Designing a minibinder against a Barbavirus DUF6378 domain-containing protein

Target sequence: MEDCMYSQLQQKQLEQEISKLTSTMLLDQVKSIQLERAAEYEQEGGERSFAKIATIFNTLRNTELQPSDIALILSILKDVRFYSQEGLHNDSVIDKISYASLWGELVMEEKI

Starting binder, 93 residues: GKTLRELSDKELANLIGKLEVMESAGAVEYVKAGSDEDEFKKDLLEIEAIVNSKDYKDLTQDDLNTMRDIFKKHGLPNMSNDQLRLFAKAMSQ

Computed backbone of the complex, before any changes:
């Protein structure tokens, strides 16, 4: 009886913690993840994927996609993934916000 | 060339399918630095020739290895045989 009550209480506490995520907390998590990835990128000599992916499609399908178009579509794929699965979708939410911010960065660069 | 807004629904679905394969293989925000862009485009035409040479189900191991080597040369993630066949399927549609 009491072990069952404690387990239910622990589950309820976890659900309350998830429900308390605010938009600014999500932005902080996205920022932290992007900074970590950027540090790895500089350490390994990597490059942003979006232009390379756009080049693949533009070469193979004779399109004129911009890097921002790739980020836009990837953000939408995370929406689809979120609604296609039951259970935990935190990674899809974080990835969606990350791609949306990268889309914004790319669009601003492309307009200049 | 067609911009994103000029794609038909079929062309957009095809693009989404290719992106889904690449994202699942790890081509998300960063990839390793690749070689010259002109060399990349030239090597991509070799991949197109392979994909157009036969049905995706009939691609030989040599075909798949050539595709994998080209992607790896240009900093893209290592793809499994199944992922390469799915990429080829998406390209043929």
């Amino acid at each position: 009886m009491e072990d069952c009550m404690y387990s239910q209480l622990q589950q309820k506490q976890l659900e309350q913690e998830i429900s308390k995520l605010t938009s600014t907390m999500l932005l902080d998590q996205v920022k932290s993840i992007q900074l970590e990835r950027a540090a790895e990128y500089e350490q390994e000599g990597g490059e942003r994927s979006f232009a390379k992916i756009a080049t693949i499609f533009n070469t193979l399908r004779n399109t004129e996609l911009q890097p921002s178009d790739i980020a836009l579509i990837l953000s939408i794929l995370k929406d689809v993934r979120f609604y296609s699965q039951e259970g935990l979708h935190n990674d899809s939410v974080i990835d969606k916000i990350s791609y949306a911010s990268l889309w914004g960065e790319l669009v601003m660069e492309e307009k200049i | 060339g067609k911009t994103l807004r000029e794609l038909s629904d079929k062309e957009l679905a095809n693009l989404i399918g290719k992106l889904e394969v690449m994202e699942s293989a790890g081509a998300v925000e960063y990839v390793k630095a690749g070689s010259d862009e002109d060399e990349f485009k030239k090597d991509l035409l070799e991949i197109e020739a392979i994909v157009n040479s036969k049905d995706y189900k009939d691609l030989t191991q040599d075909d798949l290895n050539t595709m994998r080597d080209i992607f790896k040369k240009h900093g893209l993630p290592n793809m499994s045989n199944d992922q390469l066949r799915l990429f080829a399927k998406a390209m043929s549609q």

The site on the target is mostly helical. It includes a hydrophobic surface (I53, I56, F57, L60, I70, I73, L74, L77), a short strand (G46 to R48) and several basic residues (R37, K52, R61, K78, R81). The binder meets it with helices, loops and a strand of its own.

All structures and outcomes here are computed predictions, and none has been checked by measurement. Each variant makes an edit to the binder and is compared with the baseline, the best design up to that point.

1. Q: Binder loop residue G34 only grazes target E47. Could G34M boost predicted binding? A: No, it likely reduces binding, and the edit is dropped. The methionine merely brushes target K52, while binder E23 ends up near the like-charged target D95. The loop may lose glycine's flexibility without finding anywhere to bury the larger side chain.

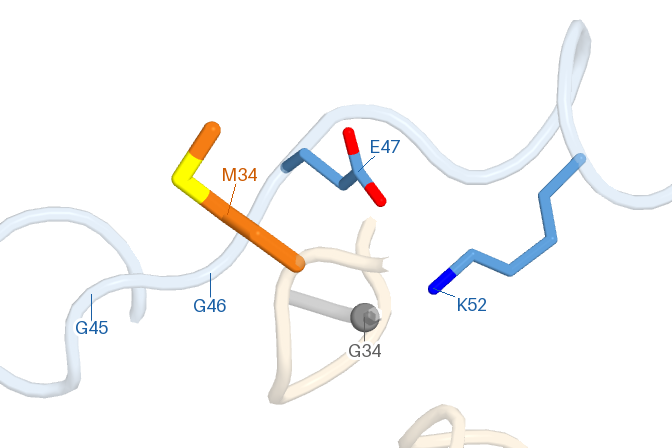
G34M, with the old side chain in gray, the new one in orange, and target G45, G46, E47 and K52 in blue. Throughout, dashed lines are the polar contacts of just the one model drawn; only those that persist from model to model count as bonds in the text.

2. Q: Y30, on the binder's strand, lies against target R37, A38, Y41, E47 and R48 and hydrogen-bonds to R48. Does Y30K give better predicted affinity than the baseline has? A: No, modelled affinity is poorer, so Y30 stays. Lysine keeps only the contact with target Y41, and the backbone pairing of binder E29 and V31 with target S49 and E47 is lost. The broad aromatic ring probably anchors this whole stretch.

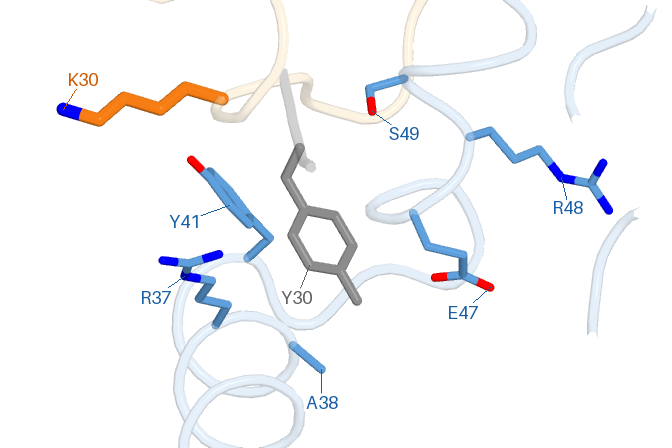
Y30K among target R37, A38, Y41, E47, R48 and S49.

3. Q: M91, in binder helix 4, rests on target L60. Would M91N count as an affinity-maturing edit in the model? A: Yes, it is predicted to mature affinity, and this variant becomes the baseline. N91 hydrogen-bonds through its backbone to target R61. Elsewhere, binder E29 meets target F50 and binder L76 meets target I56. Because the new bond uses the backbone, the gain may reflect how the helix end settles more than the amide itself.

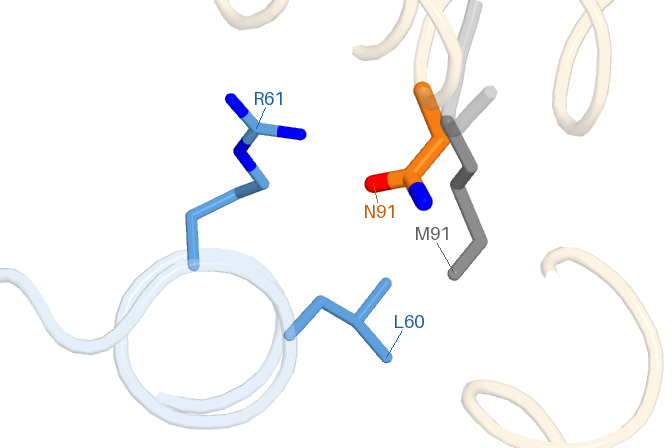
M91N beside target L60 and R61.

4. Q: Binder loop residue A33 shares a backbone hydrogen bond with target G45. Should we expect A33K to leave binding intact, or change it? A: Binding is predicted to remain intact, and the baseline stands. Lysine keeps the bond and lies along target G46 and E47, while binder M22 loses touch with target I56. A main-chain bond can plausibly survive with either side chain.

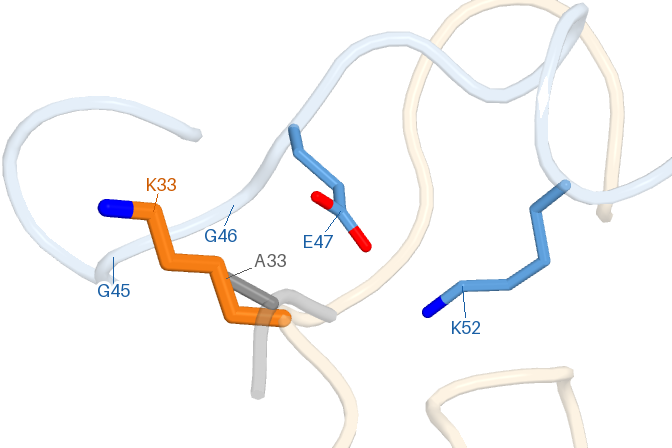
A33K with target G45, G46, E47 and K52.

5. Q: E23, in binder helix 1, touches target L74 and forms salt bridges with target K78 and R81. Does E23R weaken or strengthen modelled binding? A: It weakens it in the model, so E23 stays. Arginine still reaches target L74 but puts a positive charge beside K78 and R81, and binder L45 slips off target T59. Turning attraction into repulsion is the likely cost.

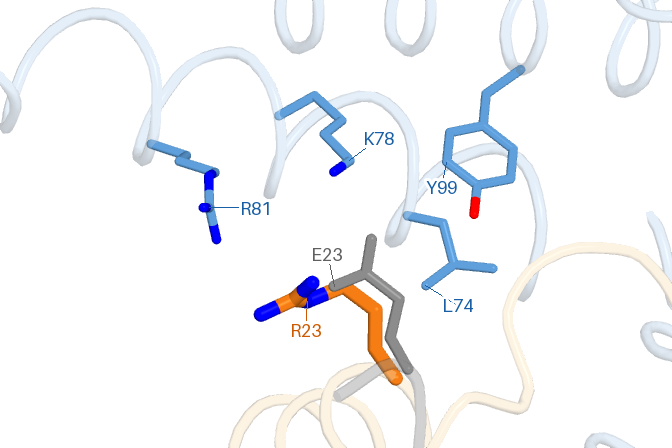
E23R near target L74, K78, R81 and Y99.

6. Q: K18, in binder helix 1, leans on target F57. Where does the K18Y variant land relative to the baseline? A: Far above it in predicted binding, and it becomes the baseline, carrying M91N along. Tyrosine nestles against target I53, I56 and F57 and hydrogen-bonds to the backbone of I53. Nearby contacts shift too: binder A27 gains a backbone bond to target S49, and binder E23 gains a hydrogen bond to target Y99 while losing L74 and R81. An aromatic ring probably suits this hydrophobic patch better than a charged chain, especially when its hydroxyl finds a partner.

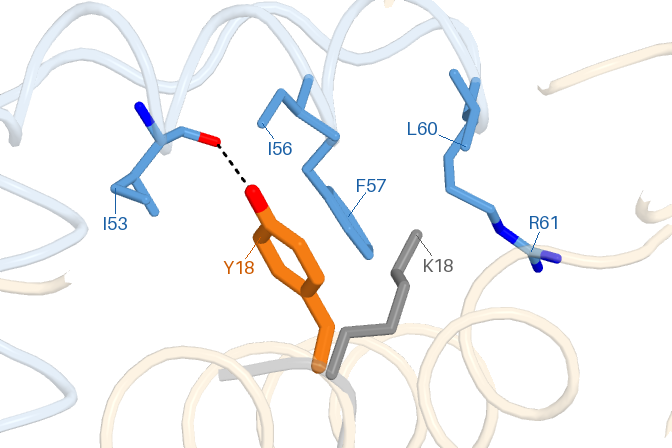
K18Y with target I53, I56, F57, L60 and R61.

7. Q: In this baseline, binder A33 touches target E47 as well as bonding to the backbone of target G45. Could A33K boost predicted binding here? A: No, binding likely stays level, and A33 is retained. Lysine makes the same contacts as alanine, which suggests that its extra length and charge add little.

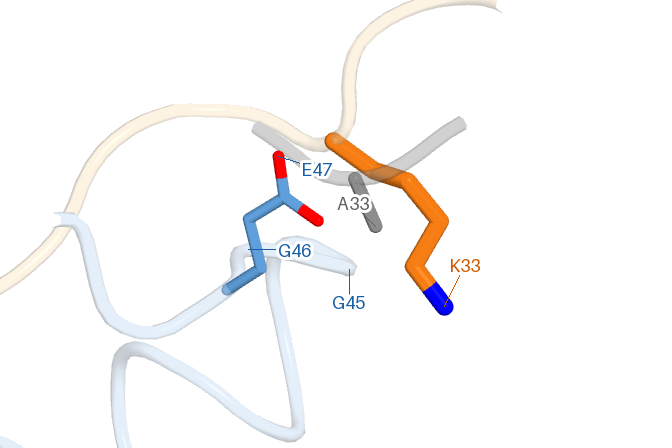
A33K beside target G45, G46 and E47.

8. Q: L45, in binder helix 2, just reaches target T59. Does L45F give better predicted affinity than the baseline has? A: No, computed affinity is about equal, and the edit is not kept. Phenylalanine sits more fully against target T59, and binder E48 meets target L60. A small, partly polar threonine may offer the ring too little surface to matter.

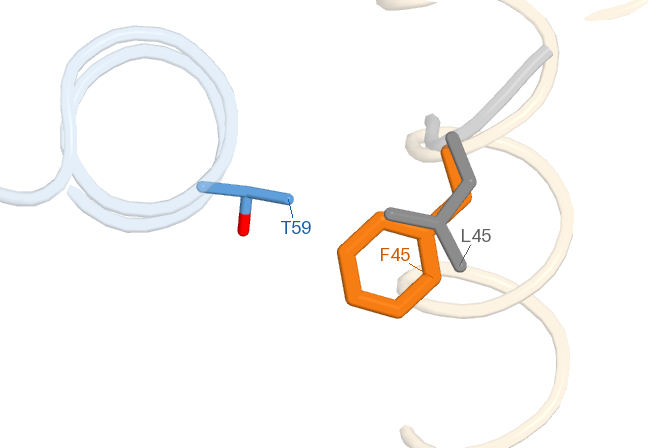
L45F next to target T59.

9. Q: E48, also in binder helix 2, skims target T59 and L60. Would E48K be expected to mature affinity? A: No, predicted affinity stays flat, and E48 remains. Lysine hydrogen-bonds to the backbone of target T59 and lies against L60, and binder A90 bonds to target R61. However, binder L44 loses target L60 and binder L76 loses target K52, so gains and losses may cancel.

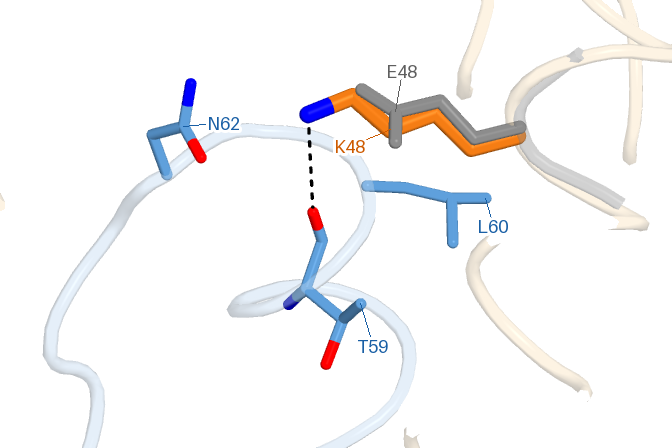
E48K with target T59, L60 and N62.

10. Q: T3, in the binder's opening loop, lightly touches target E64 and L65. Should we expect T3K to preserve binding, or change it? A: The prediction is that binding is preserved, and the baseline holds. Lysine's contact with those residues is just as faint. It forms no salt bridge with target E64, a reminder that nearby opposite charges need not pair.

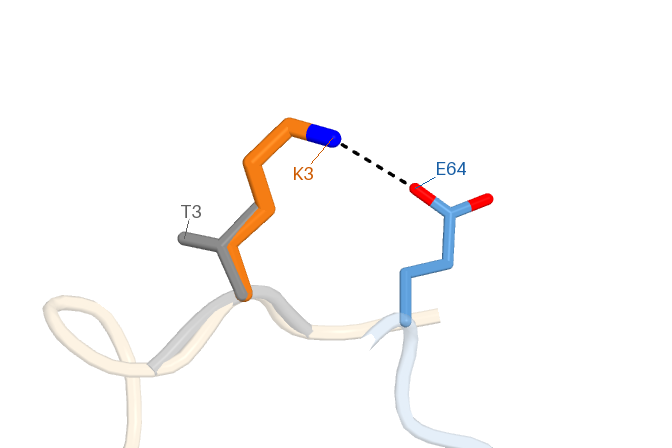
T3K near target E64.

11. Q: Binder loop residue R5 has no lasting contact with the target. Does R5A weaken or strengthen predicted binding? A: Neither; modelled binding is steady, and R5 stays. Alanine does not engage the target either, so this side chain probably contributes little to the interface.

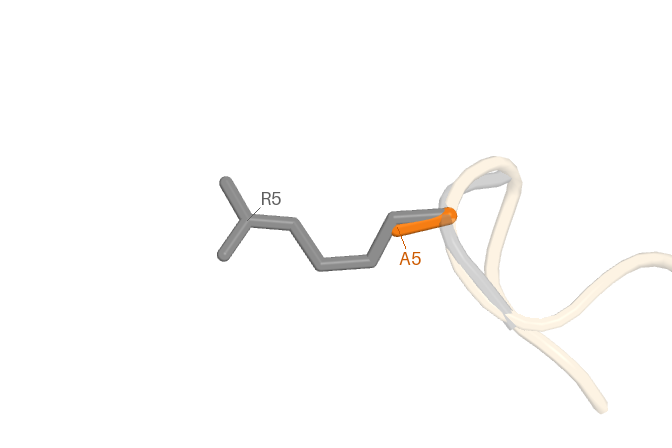
R5A, with no target residue close enough to be drawn.

12. Q: K72, in binder helix 3, makes no consistent contact with the target. Where does the K72I variant land relative to the baseline? A: On par in the prediction, and it is set aside. Isoleucine also stays clear of the target, which likely explains the indifference. Binder A33 loses its contact with target E47 at no apparent cost.

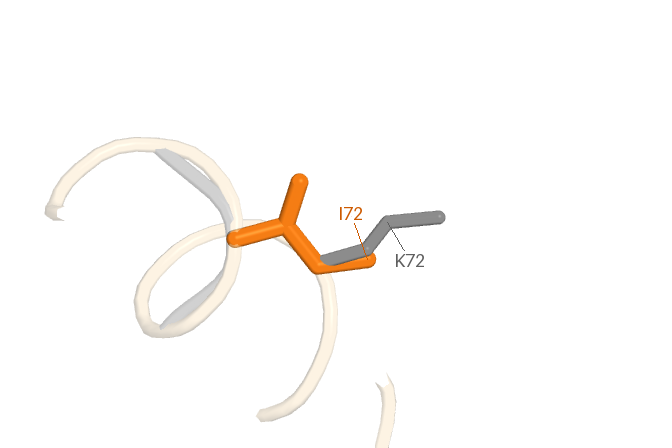
K72I, with no target residue near enough to appear.

13. Q: L19, in binder helix 1, sits against target I70, I73 and L74. Could L19F boost predicted binding? A: No, it likely reduces binding sharply, and L19 stays. Phenylalanine keeps those neighbors and adds target I53 and L77. Around it, binder M22 loses target I53, binder L76 loses target K52, and binder E23 trades its bond to target Y99 for a salt bridge with R81. The ring may be too bulky for this space, displacing other residues even as it touches more of the target.

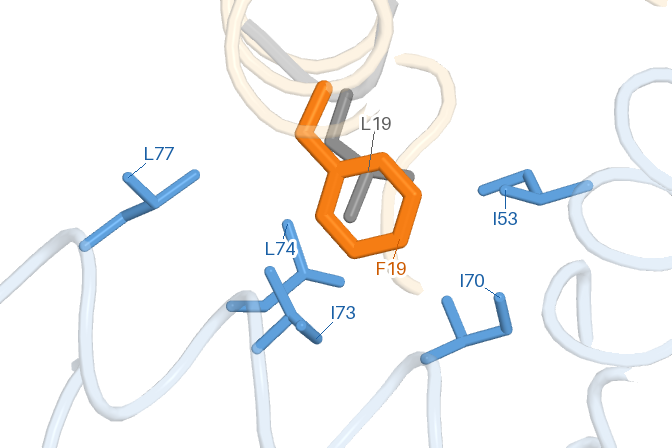
L19F among target I53, I70, I73, L74 and L77.

14. Q: N14, in binder helix 1, rests against target R61. Does N14S give better modelled affinity than the baseline has? A: No, predicted affinity is about equal, and N14 remains. Serine hydrogen-bonds to target R61 and touches F57, while a backbone bond to R61 passes from binder S92 to A90. Either small polar residue seems an adequate neighbor for this flexible arginine.

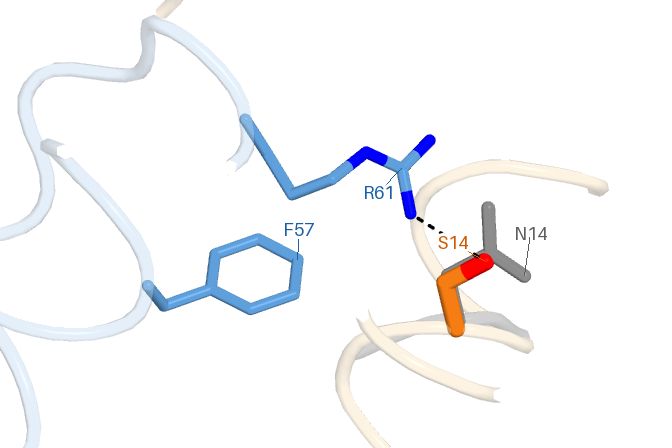
N14S beside target F57 and R61.

15. Q: Binder E48 has only glancing contact with target T59 and L60. Would E48S count as affinity-maturing in the model? A: No, computed affinity stays flat, and the baseline is unchanged. Serine just brushes target L60. Glutamate, lysine and serine all fare alike, so charge and length appear to matter little at this spot on helix 2.

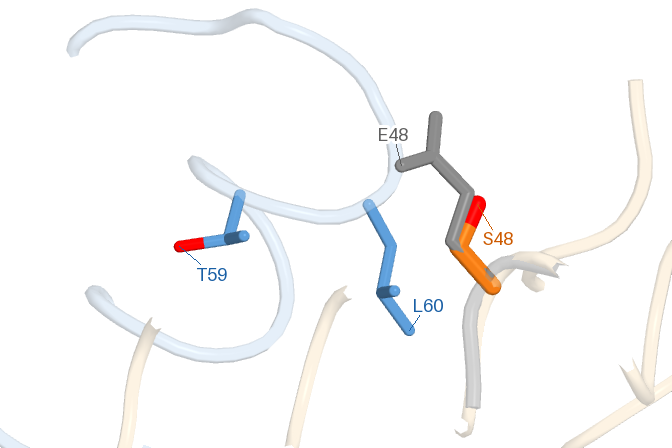
E48S with target T59 and L60.

16. Q: V31, on the binder's strand, pairs with the backbone of target E47 and touches target S49 and K52. Should we expect V31K to leave binding intact, or change it? A: Predicted binding is left intact, and V31 is retained. Lysine keeps these contacts and adds a salt bridge with target E47, but it also sits near the positive target K52, which loses binder H74 and L76. The attraction may be offset by that repulsion and the lost contacts.

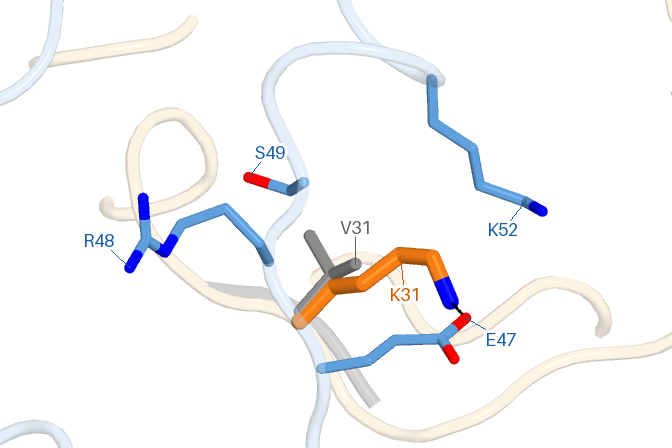
V31K with target E47, R48, S49 and K52.

17. Q: I16, in binder helix 1, lies against target L77. Does I16T weaken or strengthen modelled binding? A: Neither; binding is predicted to hold steady, and I16 stays. Threonine still meets target L77, and binder E48 settles against target L60. Branched like isoleucine, threonine probably retains enough nonpolar surface for this contact.

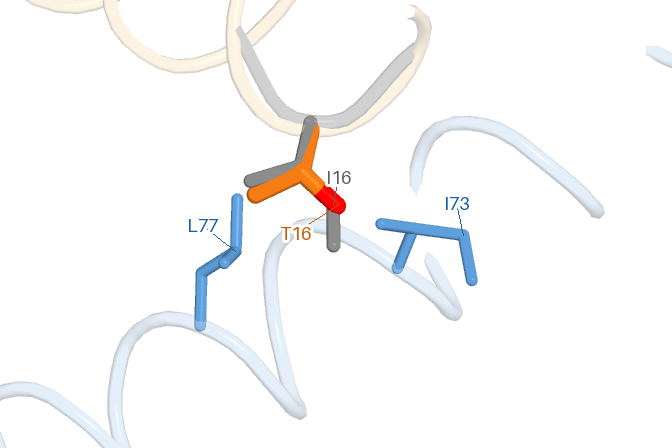
I16T near target I73 and L77.

18. Q: L12, in binder helix 1, makes slight contact with target I73. Where does the L12Y variant land relative to the baseline? A: On par in predicted binding, and the edit is not adopted. Tyrosine finds no lasting partner on the target, suggesting a peripheral position. New contacts from binder G1, N14 and E48 to target E64, F57 and L60, respectively, bring no evident benefit.

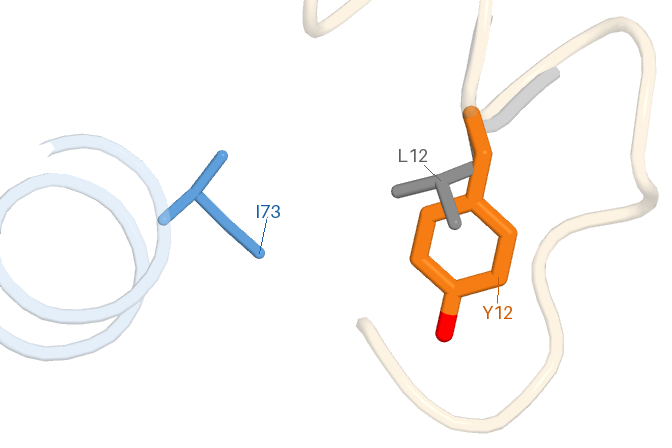
L12Y near target I73.

The best design overall carries M91N and K18Y, and it is predicted to bind far better than the starting binder, with a confidently modelled interface.

Final sequence: GKTLRELSDKELANLIGYLEVMESAGAVEYVKAGSDEDEFKKDLLEIEAIVNSKDYKDLTQDDLNTMRDIFKKHGLPNMSNDQLRLFAKANSQ

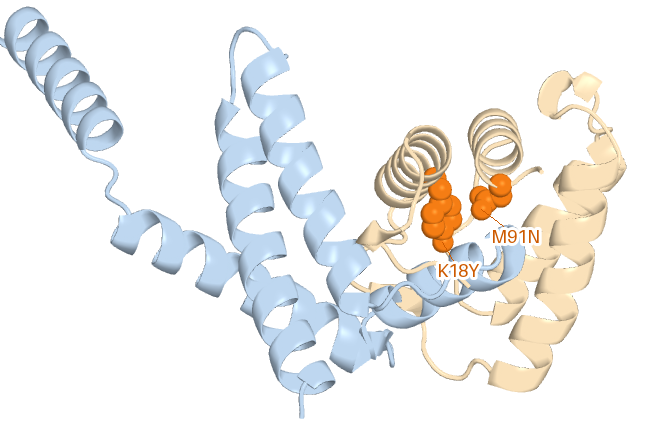
The final complex, with the target in pale blue, the binder in pale orange, and the side chains from K18Y and M91N as orange spheres.

What does this target want from a binder? The predictions favor well-fitted hydrophobic side chains along binder helix 1. Tyrosine at position 18 gives the largest modelled gain, covering target I53, I56 and F57 while bonding to the backbone. Position 19 favors leucine against target I70, I73 and L74, and position 23 favors glutamate near target K78 and Y99.

On the binder's strand, the predictions favor tyrosine at position 30, flanked by backbone bonds from positions 29, 31 and 33 to target S49, E47 and G45. In helix 4, asparagine is preferred to methionine at position 91, although in the final model it rests on target L60 and the bond to target R61 comes from binder S92. Binder F40, L44 and F87 add hydrophobic cover around target I56, but no variant tests them.

The predictions argue against phenylalanine at binder position 19, arginine at 23, lysine at 30 and methionine at 34. Positions 3, 5, 12, 14, 16, 31, 33, 45, 48 and 72 tolerate the edits tried without a computed gain. Extra contacts alone are a poor guide here: the predictions favor side chains whose size and charge match the patch of target they face.